Notes on a three-helix minibinder for a Pseudomonadota recombinase

The target is a recombinase from Pseudomonadota, an enzyme of the kind that cuts and rejoins DNA; the chain used here may be only one domain of it. The site poses a mixed chemical problem. Target residues F133, F134, Y137, L183 and F187 offer a greasy surface, but R130, R186 and R190 stand among them, and K76 and K83 lie further along, near the acids E115, E116 and E118. A binder must bury nonpolar side chains while answering those charges. All structures and binding outcomes below were computed; none was measured at the bench.

Target sequence: MEDISAVATTNFDTNYELHQKHLTLKGLQPKTIEAYSRAVRRVGDYFAHQIDDLSESDLLDYFADLRETHSWSSLKLDLYGLKFYYEHVLKKPWVAPGLIKPPRSQRLPDIVTVEETERIFLATQVLSYRVFFFTLYSLGLRLGEGLRLTVADIDGARGRVHIRDAKGNKDRLVPLPTATYQLLRRFWQRHRHPVLLFPNRRGGSAGARTARTPLDRGGVQKALKAVVESCGLKKTFRHTACATMPRSGLCRV

The starting design is a 65-residue minibinder whose second helix supplies most of the contacts, with help from the third.

Starting binder sequence: SIEEEFEEVFQEFKERYPDLDPEKLRFFFKLLYSIFMEFYPDESPEEIRRIMRELFEEFVKRLER

Structure prediction before any mutation:
């Protein structure tokens, strides 16, 4: 079977380097160059490096999902970075994304301080991340173990979950409470991916069913940190959680 | 209400397990409440209480292992 992901990654790397060259030659400020470069990387991560033929629907899905965890300023930077990529690297017409521009008047000026902006950002949670964190805590899993879970690993009939070892050492079985199983089943019904229990949110809800990868590790770690901070939990809570959980990136949220 | 059921179970576990870090327990409670509102909006009070106790007991076992 052809490895579409490997081909897309090679083309993406080539075009990313061209993007960097064009940004430099345009004389943009270093901060702008970094922001536009980050935009292409983030959009690339979302679409498995297949970003050269994005439709208006793809863009709508991406920005809708990004809005759940990022500010309007971040959305605008991603929009401009991707526009620059299409116009200068791909030499394709940029689809007019008027429906992506946020109305400035939707924000009440007296709500937006640095601290209030952080609280609003941190209070935004993705359902997949919430269920994922619940699963890690409920079953005592390391971050990587949770990301690798498949539907086949969940044995509701025997009340256990098969935890696969990433390094090929011994797998283990952990108890699966009935209530945890029922919650996971209801979550699965929302995405219906045939293999992954926690599929990548690329392409939004419609794309989750056909995702090729699980949730992004960096995105999950960032979301957990945001939730812990927004709930008034201390950095001590993060250290204490590390003492009772596997050595995963979860400890550094 | 669901909120009342969660608070009741949370207070029960806080009293039953005084050695547990109350911040961890409250974090898990908030997380579970947010998920439960999404998936179990119409369950009966008896079912809600049963489900919450089962989930809290499994969480507590993981903390004390």
């Amino acid at each position: 079977m052809e490895d579409i992901s490997a081909v897309a990654t090679t083309n993406f790397d080539t075009n990313y380097e061209l993007h960097q060259k064009h940004l430099t030659l345009k004389g943009l400020q270093p901060k702008t160059i970094e922001a536009y470069s980050r935009a292409v990387r983030r959009v690339g991560d979302y679409f498995a490096h297949q970003i050269d033929d994005l439709s208006e629907s793809d863009l709508l899905d991406y920005f809708a999902d990004l809005r759940e965890t990022h500010s309007w300023s971040s959305l605008k930077l991603d929009l401009y970075g991707l526009k620059f990529y299409y116009e200068h690297v791909l030499k394709k017409p940029w689809v007019a994304p008027g429906l992506i521009k946020p109305p400035r008047s939707q924000r009440l000026p007296d709500i937006v301080t640095v601290e209030e902006t952080e609280r609003i950002f941190l209070a935004t949670q993705v359902l997949s991340y919430r269920v994922f964190f619940f699963t890690l805590y409920s079953l005592g899993l390391r971050l990587g173990e949770g990301l690798r879970l498949t539907v086949a690993d969940i044995d509701g009939a025997r009340g256990r979950v098969h935890i696969r070892d990433a390094k090929g050492n011994k797998d283990r079985l952990v108890p699966l409470p009935t209530a945890t199983y029922q919650l996971l089943r209801r979550f699965w019904q929302r995405h219906r991916h045939p293999v992954l229990l926690f599929p990548n949110r690329r392409g939004g809800s419609a794309g989750a069913r056909t995702a090729r990868t699980p949730l992004d590790r960096g995105g999950v770690q960032k979301a957990l940190k945001a939730v812990v901070e927004s709930c008034g939990l201390k950095k001590t809570f993060r250290h204490t959680a590390c003492a009772t959980m596997p050595r995963s990136g979860l400890c550094r949220v | 209400s669901i909120e009342e059921e969660f608070e009741e179970v949370f207070q029960e576990f806080k009293e039953r397990y005084p050695d547990l870090d109350p911040e961890k327990l409250r974090f898990f409670f908030k997380l579970l409440y947010s998920i439960f509102m999404e998936f179990y909006p119409d369950e009966s009070p008896e079912e809600i209480r049963r489900i919450m106790r089962e989930l809290f007991e499994e969480f507590v076992k993981r903390l004390e292992r």

1. The first edit was R62F, on helix 3 of the binder. R62 hydrogen-bonded through its side chain to the backbone of target S138, L139 and P175, and lay against S138 and L139. The design is predicted to bind worse, so the start remained the parent. The model gave F62 no dependable placement. Phenylalanine cannot form arginine's hydrogen bonds, which probably explains the loss.

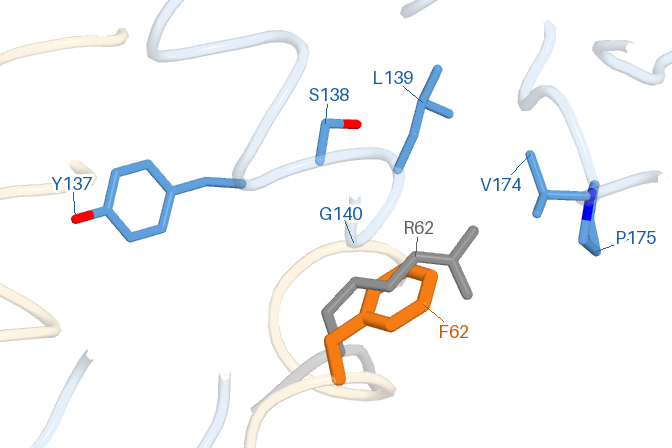
R62F on the binder, with the old side chain in gray, the new one in orange and target residues including S138, L139 and P175 in blue. In every panel, a dashed line is a polar contact in that particular model; only those that persist from model to model count as bonds in the text.

2. The next design joined P22E/F39L, both on helix 2. P22 had no lasting contact with the target; F39 sat among target L127, V131, L183, R186, F187 and R190. This design is predicted to bind far better than the parent, and it became the new parent. The binder shifted. L39 kept L127, L183, R186 and F187, and its backbone still hydrogen-bonded to R186, while E22 only brushed K76 and P103. The smaller leucine may fit more easily, but the two edits cannot be separated.

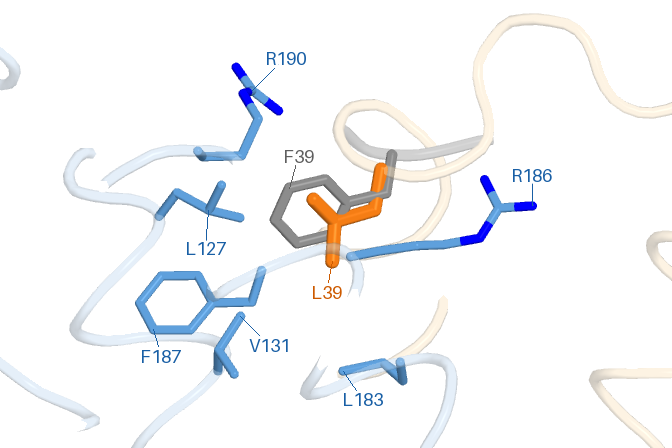
F39L on the binder, beside target L127, L183, R186 and F187.

3. F27L changed a helix 2 residue that lay against target Y137, V227 and L233. The design is predicted to bind worse than the parent, which stayed in place. L27 touched C231 instead, and binder K24 lost its contact with target F237 as the pose moved. Leucine is smaller than phenylalanine and has no ring, so it probably filled this space less well.

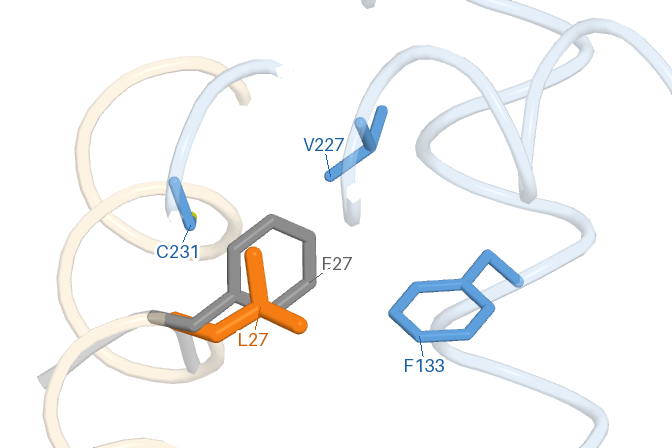
F27L on the binder, near target F133, V227 and C231.

4. Y33D/L39R put two charges on helix 2. Y33 had rested on target T117, and L39 on L127, L183, R186 and F187. A far worse binder is predicted, and the parent was kept. Neither new side chain settled into a reliable position. Arginine at 39 would bring positive charge close to target R186, a likely source of repulsion, though Y33D may have contributed.

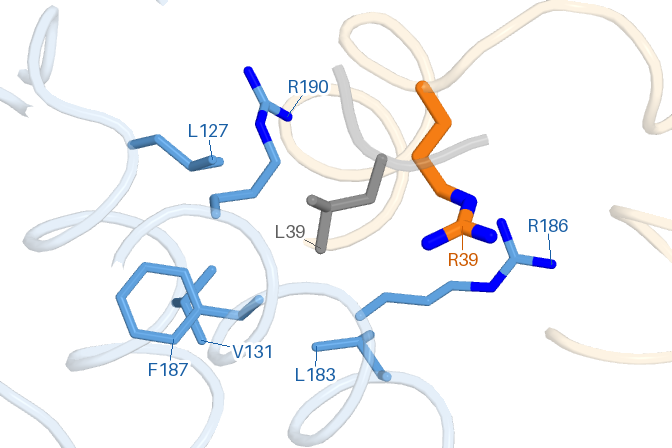
L39R on the binder, drawn with target L127, L183, R186, F187 and R190.

5. E23Y/L31E also fell on helix 2. E23 touched target L233, and L31 lay on R130, F133 and F134. The prediction is again far worse than the parent, so neither edit was carried forward. Y23 still met L233, but E31 made only glancing contact with R130, F133 and V227. A charged side chain is costly to bury against phenylalanines, which makes L31E the likelier culprit, though the pair was not split.

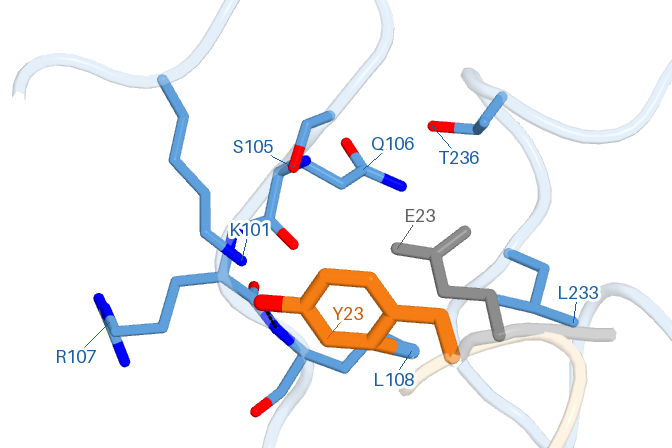
E23Y on the binder, with target L233 and T236 among the residues shown.

6. Y40M/E43S altered the loop after helix 2. Both old residues met target R186, Y40 by packing and E43 through a salt bridge. The design is predicted to bind far worse, and the parent stood. M40 reached L183 as well as R186, but S43 had no stable partner, and binder P18 let go of target T32 and L77. The missing salt bridge is a plausible cause; the share due to Y40M is unknown.

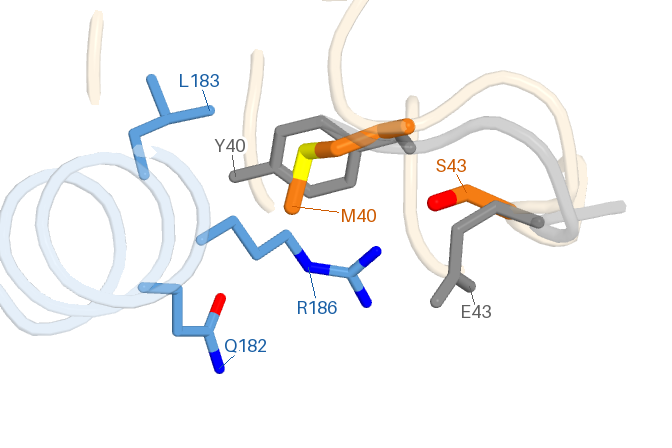
Y40M/E43S on the binder, around target Q182, L183 and R186.

7. P18L/F28K paired a loop residue with one on helix 2. P18 touched target T32, Y36 and L77; F28 lay on F134. This design too is predicted to bind far worse than the parent, which was retained. The model placed neither L18 nor K28 with confidence. Lysine's charge is probably poorly suited to the greasy surface of F134, but the pair does not show which edit did the harm.

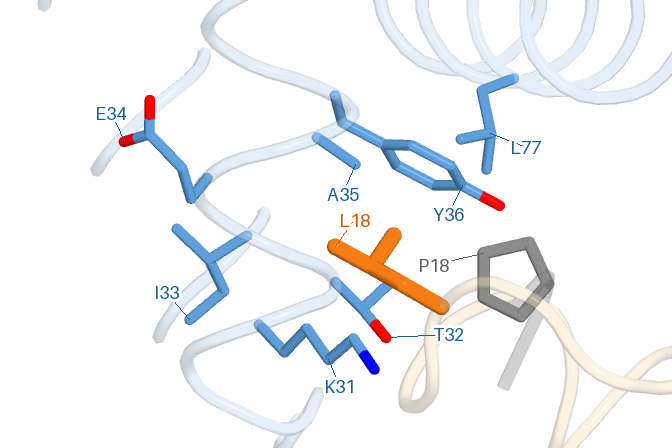
P18L on the binder, facing target T32, Y36 and L77.

8. Y40D returned to the loop residue packed on target R186, this time alone. It is predicted to bind worse, and the parent was unchanged. D40 did form a salt bridge with R186, and binder F27 and L31 picked up target E118 and L122, but P18 lost T32 and L77. The new charge pair apparently did not repay the loss of the tyrosine ring.

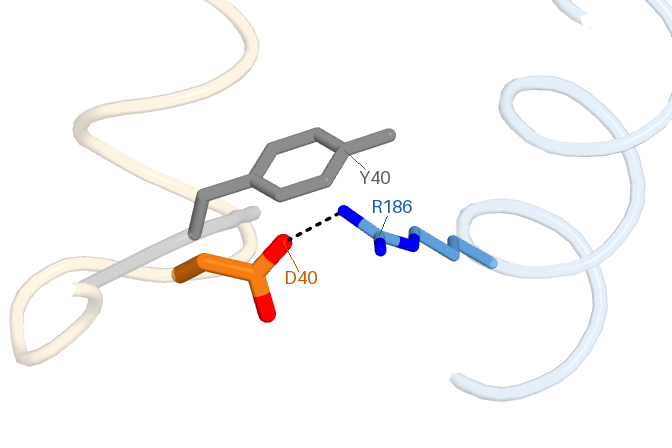
Y40D on the binder, next to target R186.

9. K14Y/E38Q combined a helix 1 residue without steady target contact and a helix 2 glutamate. E38 packed on target L127, formed a salt bridge with R130 and hydrogen-bonded through its backbone to R190. Predicted binding is worse than the parent's, so the parent carried on. Q38 kept L127 and the backbone bond but, being neutral, could not keep the salt bridge. That loss is a likely contributor; Y14 still touched nothing steadily.

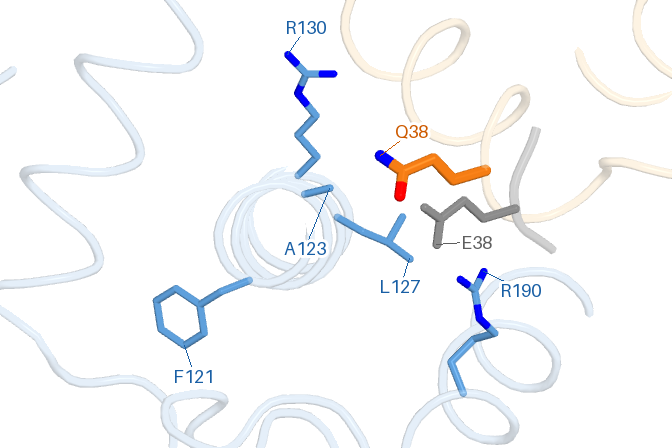
E38Q on the binder, near target L127, R130 and R190.

10. K30L replaced a helix 2 lysine that formed a salt bridge with target E116 and packed on I120. The design is predicted to bind better, and it became the parent. L30 moved onto T117, while binder L31 gained F121 and Y33 exchanged T117 for V114. Binder E3 also came near target E118, an unfavorable pairing of like charges. Losing a salt bridge would not suggest a gain, so the contacts leave this result largely unexplained.

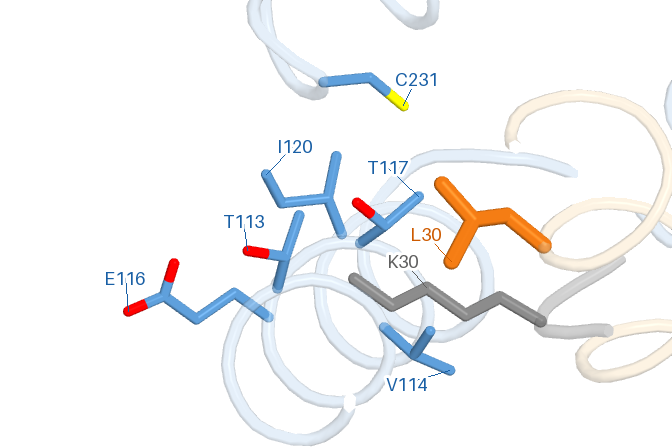
K30L on the binder, with target E116, T117 and I120 among the residues drawn.

11. L55N/R62K changed two helix 3 residues. L55 packed on target F134, A179 and T180; R62 hydrogen-bonded through its side chain to the backbone of Y137 and lay on G140. The outcome is predicted to be far worse, leaving the parent as it was. N55 kept only F134, and K62 touched L139 without the hydrogen bond. Polar asparagine probably suits this greasy contact less well, but either edit could be responsible.

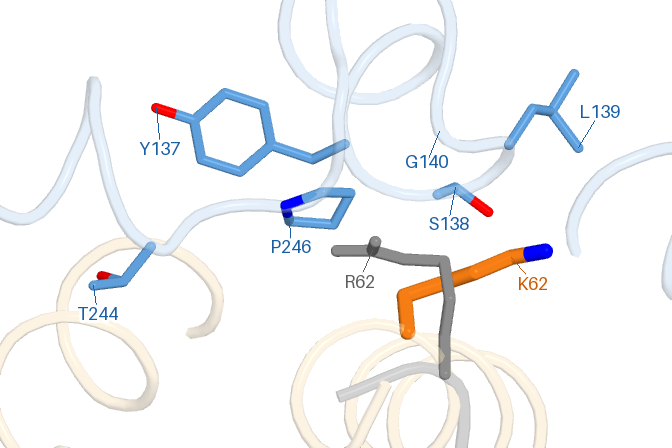
R62K on the binder, beside target Y137, L139 and G140.

12. E4M/L31F joined a helix 1 residue with no steady contact to L31, which now packed on target F121, R130, F133 and F134. This design is predicted to bind worse than the parent, and was set aside. F31 held R130 and F133 and met V227, but lost F121 and F134; M4 remained without a steady partner. The larger ring may not fit where leucine did, with E4M's effect unresolved.

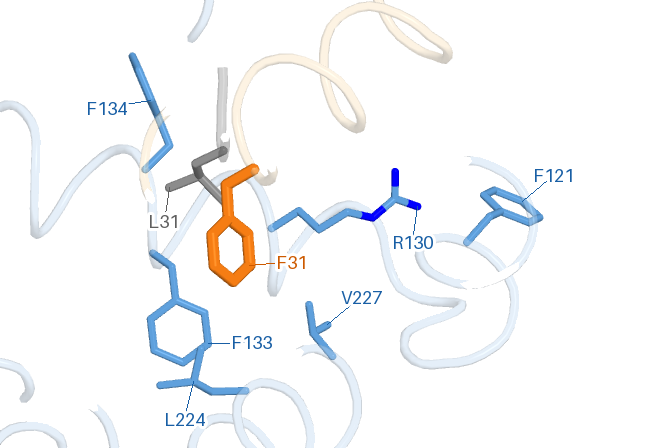
L31F on the binder, close to target F121, R130, F133, F134 and V227.

13. R26Y changed a helix 2 arginine whose side chain hydrogen-bonded to the backbone of target D110. The design is predicted to bind about as well as the parent, which was therefore kept. Y26 made a similar bond to the backbone of V112 as the pose shifted. One polar contact seems to have stood in for the other.

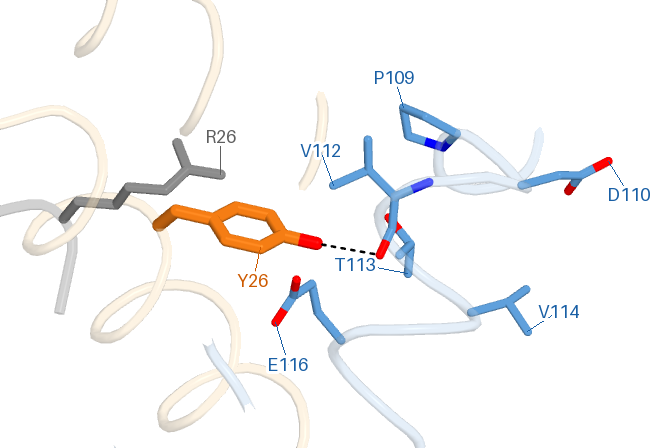
R26Y on the binder, near target D110 and V112.

14. F27Y/Y40F swapped the two kinds of ring. F27 packed on target Y137, V227, L233 and F237, and Y40 on L183 and R186. Predicted binding dropped far below the parent's, and the parent remained. Y27 retained only V227 and L233, whereas F40 kept both of its neighbors. Tyrosine's added hydroxyl may be unwelcome in the greasy setting at 27, though Y40F could share the blame.

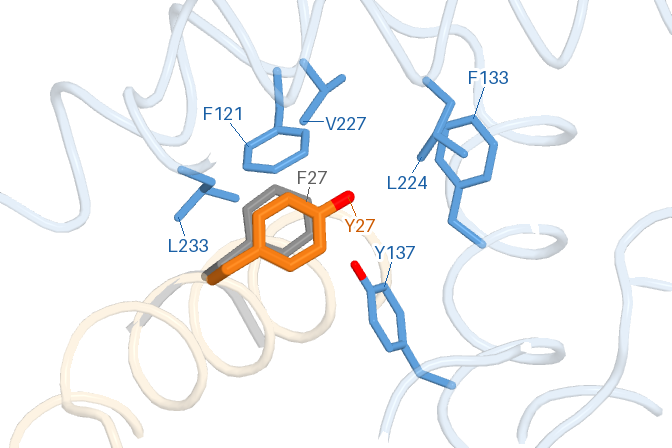
F27Y on the binder, among target F133, Y137, V227 and L233.

15. D21E/Y40F tried the same change at 40 beside a different partner. D21, in a loop, just grazed target T236; Y40 packed on L183 and R186. The design is predicted to bind worse, so the parent was not replaced. E21 had no steady contact, while F40 again held L183 and R186. Binder E38 even gained a salt bridge with R190, but F27 lost F237. These mixed changes do not clearly explain the result.

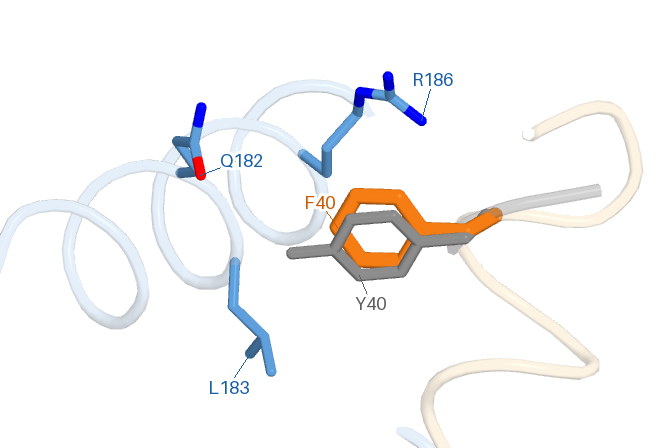
Y40F on the binder, with target Q182, L183 and R186.

16. M37R/E38W altered neighbors on helix 2. M37 barely met target E118; E38 packed on L127, paired with R130 and hydrogen-bonded through its backbone to R190. A far worse binder is predicted, and the parent was retained. Neither R37 nor W38 found a trustworthy position. Tryptophan lacks the negative charge that suited the arginines, a probable part of the damage, but M37R was not tested alone.

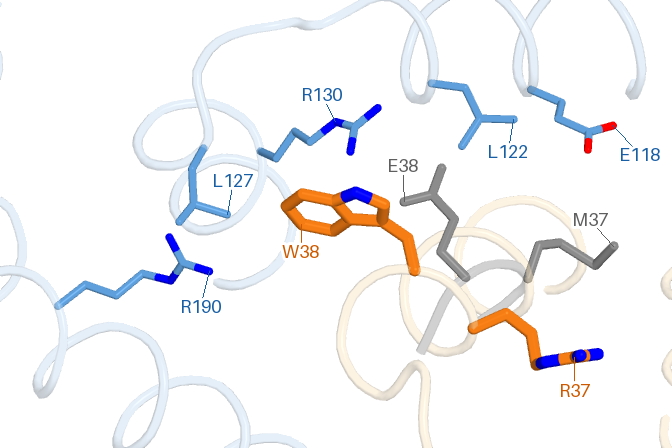
M37R/E38W on the binder, around target E118, L127, R130 and R190.

17. E15I/F29Y took one residue from helix 1 and one from helix 2. E15 only skimmed target Y36 and F84, and F29 had no steady contact. The design is predicted to bind better than the parent and replaced it. I15 packed on K31, T32 and L77. The pose shifted, giving binder E3 and E8 salt bridges with target R119 and K83, and Q11 a contact with K76. Nonpolar isoleucine probably suits L77, but F29Y may also have helped.

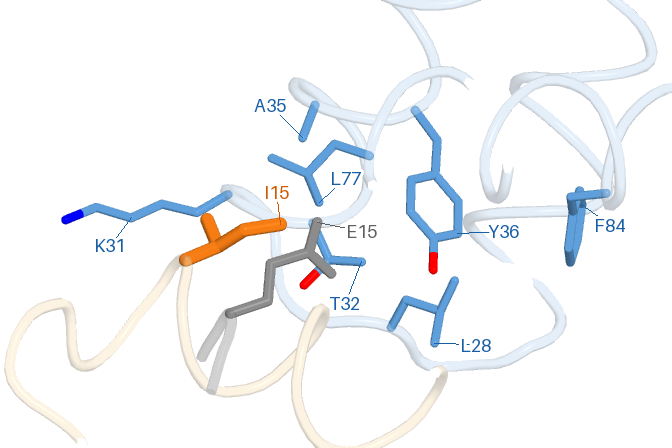
E15I on the binder, facing target K31, T32 and L77.

That last design is the best overall, predicted to bind far better than the start. It carries E15I, P22E, F29Y, K30L and F39L, and its modelled interface is confident.

Final binder sequence: SIEEEFEEVFQEFKIRYPDLDEEKLRFFYLLLYSIFMELYPDESPEEIRRIMRELFEEFVKRLER

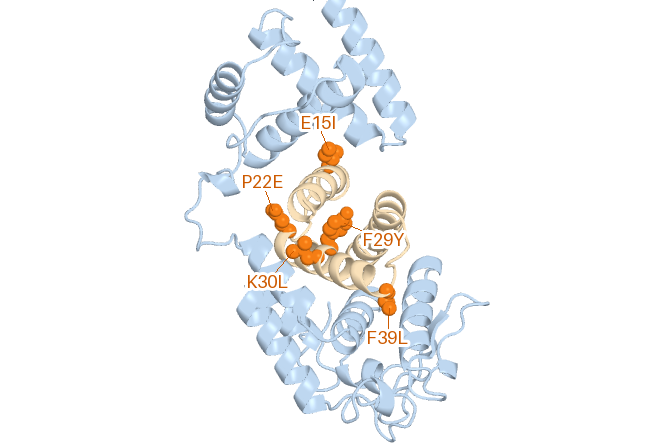
The whole final complex, target in pale blue and binder in pale orange, with side chains that differ from the start as orange spheres.

What this target wants, according to the predictions, is a greasy helix 2 edged with well-placed charge. Binder F27 should stay phenylalanine: leucine was worse alone, and tyrosine was worse in company. L31 is favored over glutamate or phenylalanine, though both came with partners. At 39, leucine serves well beside target L183 and F187, and arginine looks like a poor choice. L30 is supported by a single edit, even without a clear reason.

Around the target's arginines, E38 should keep its negative charge, since both replacements came in weaker designs. Y40 is best left alone: aspartate failed by itself, and methionine and phenylalanine did no better in combination. On helix 3, R62 should remain arginine for its hydrogen bonds to the target backbone, and L55 probably should remain nonpolar. On helix 1, I15 against target L77, with acids facing K76, K83 and R119, is a promising arrangement.

The main things to avoid are charge against the phenylalanine surface and the loss of acids that face arginines. A new salt bridge is not enough if it costs good packing. Position 26 appears more tolerant, accepting arginine or tyrosine. Binder L32, I35 and F59 also line the interface, but they were never varied, so their importance is only inferred from their contacts.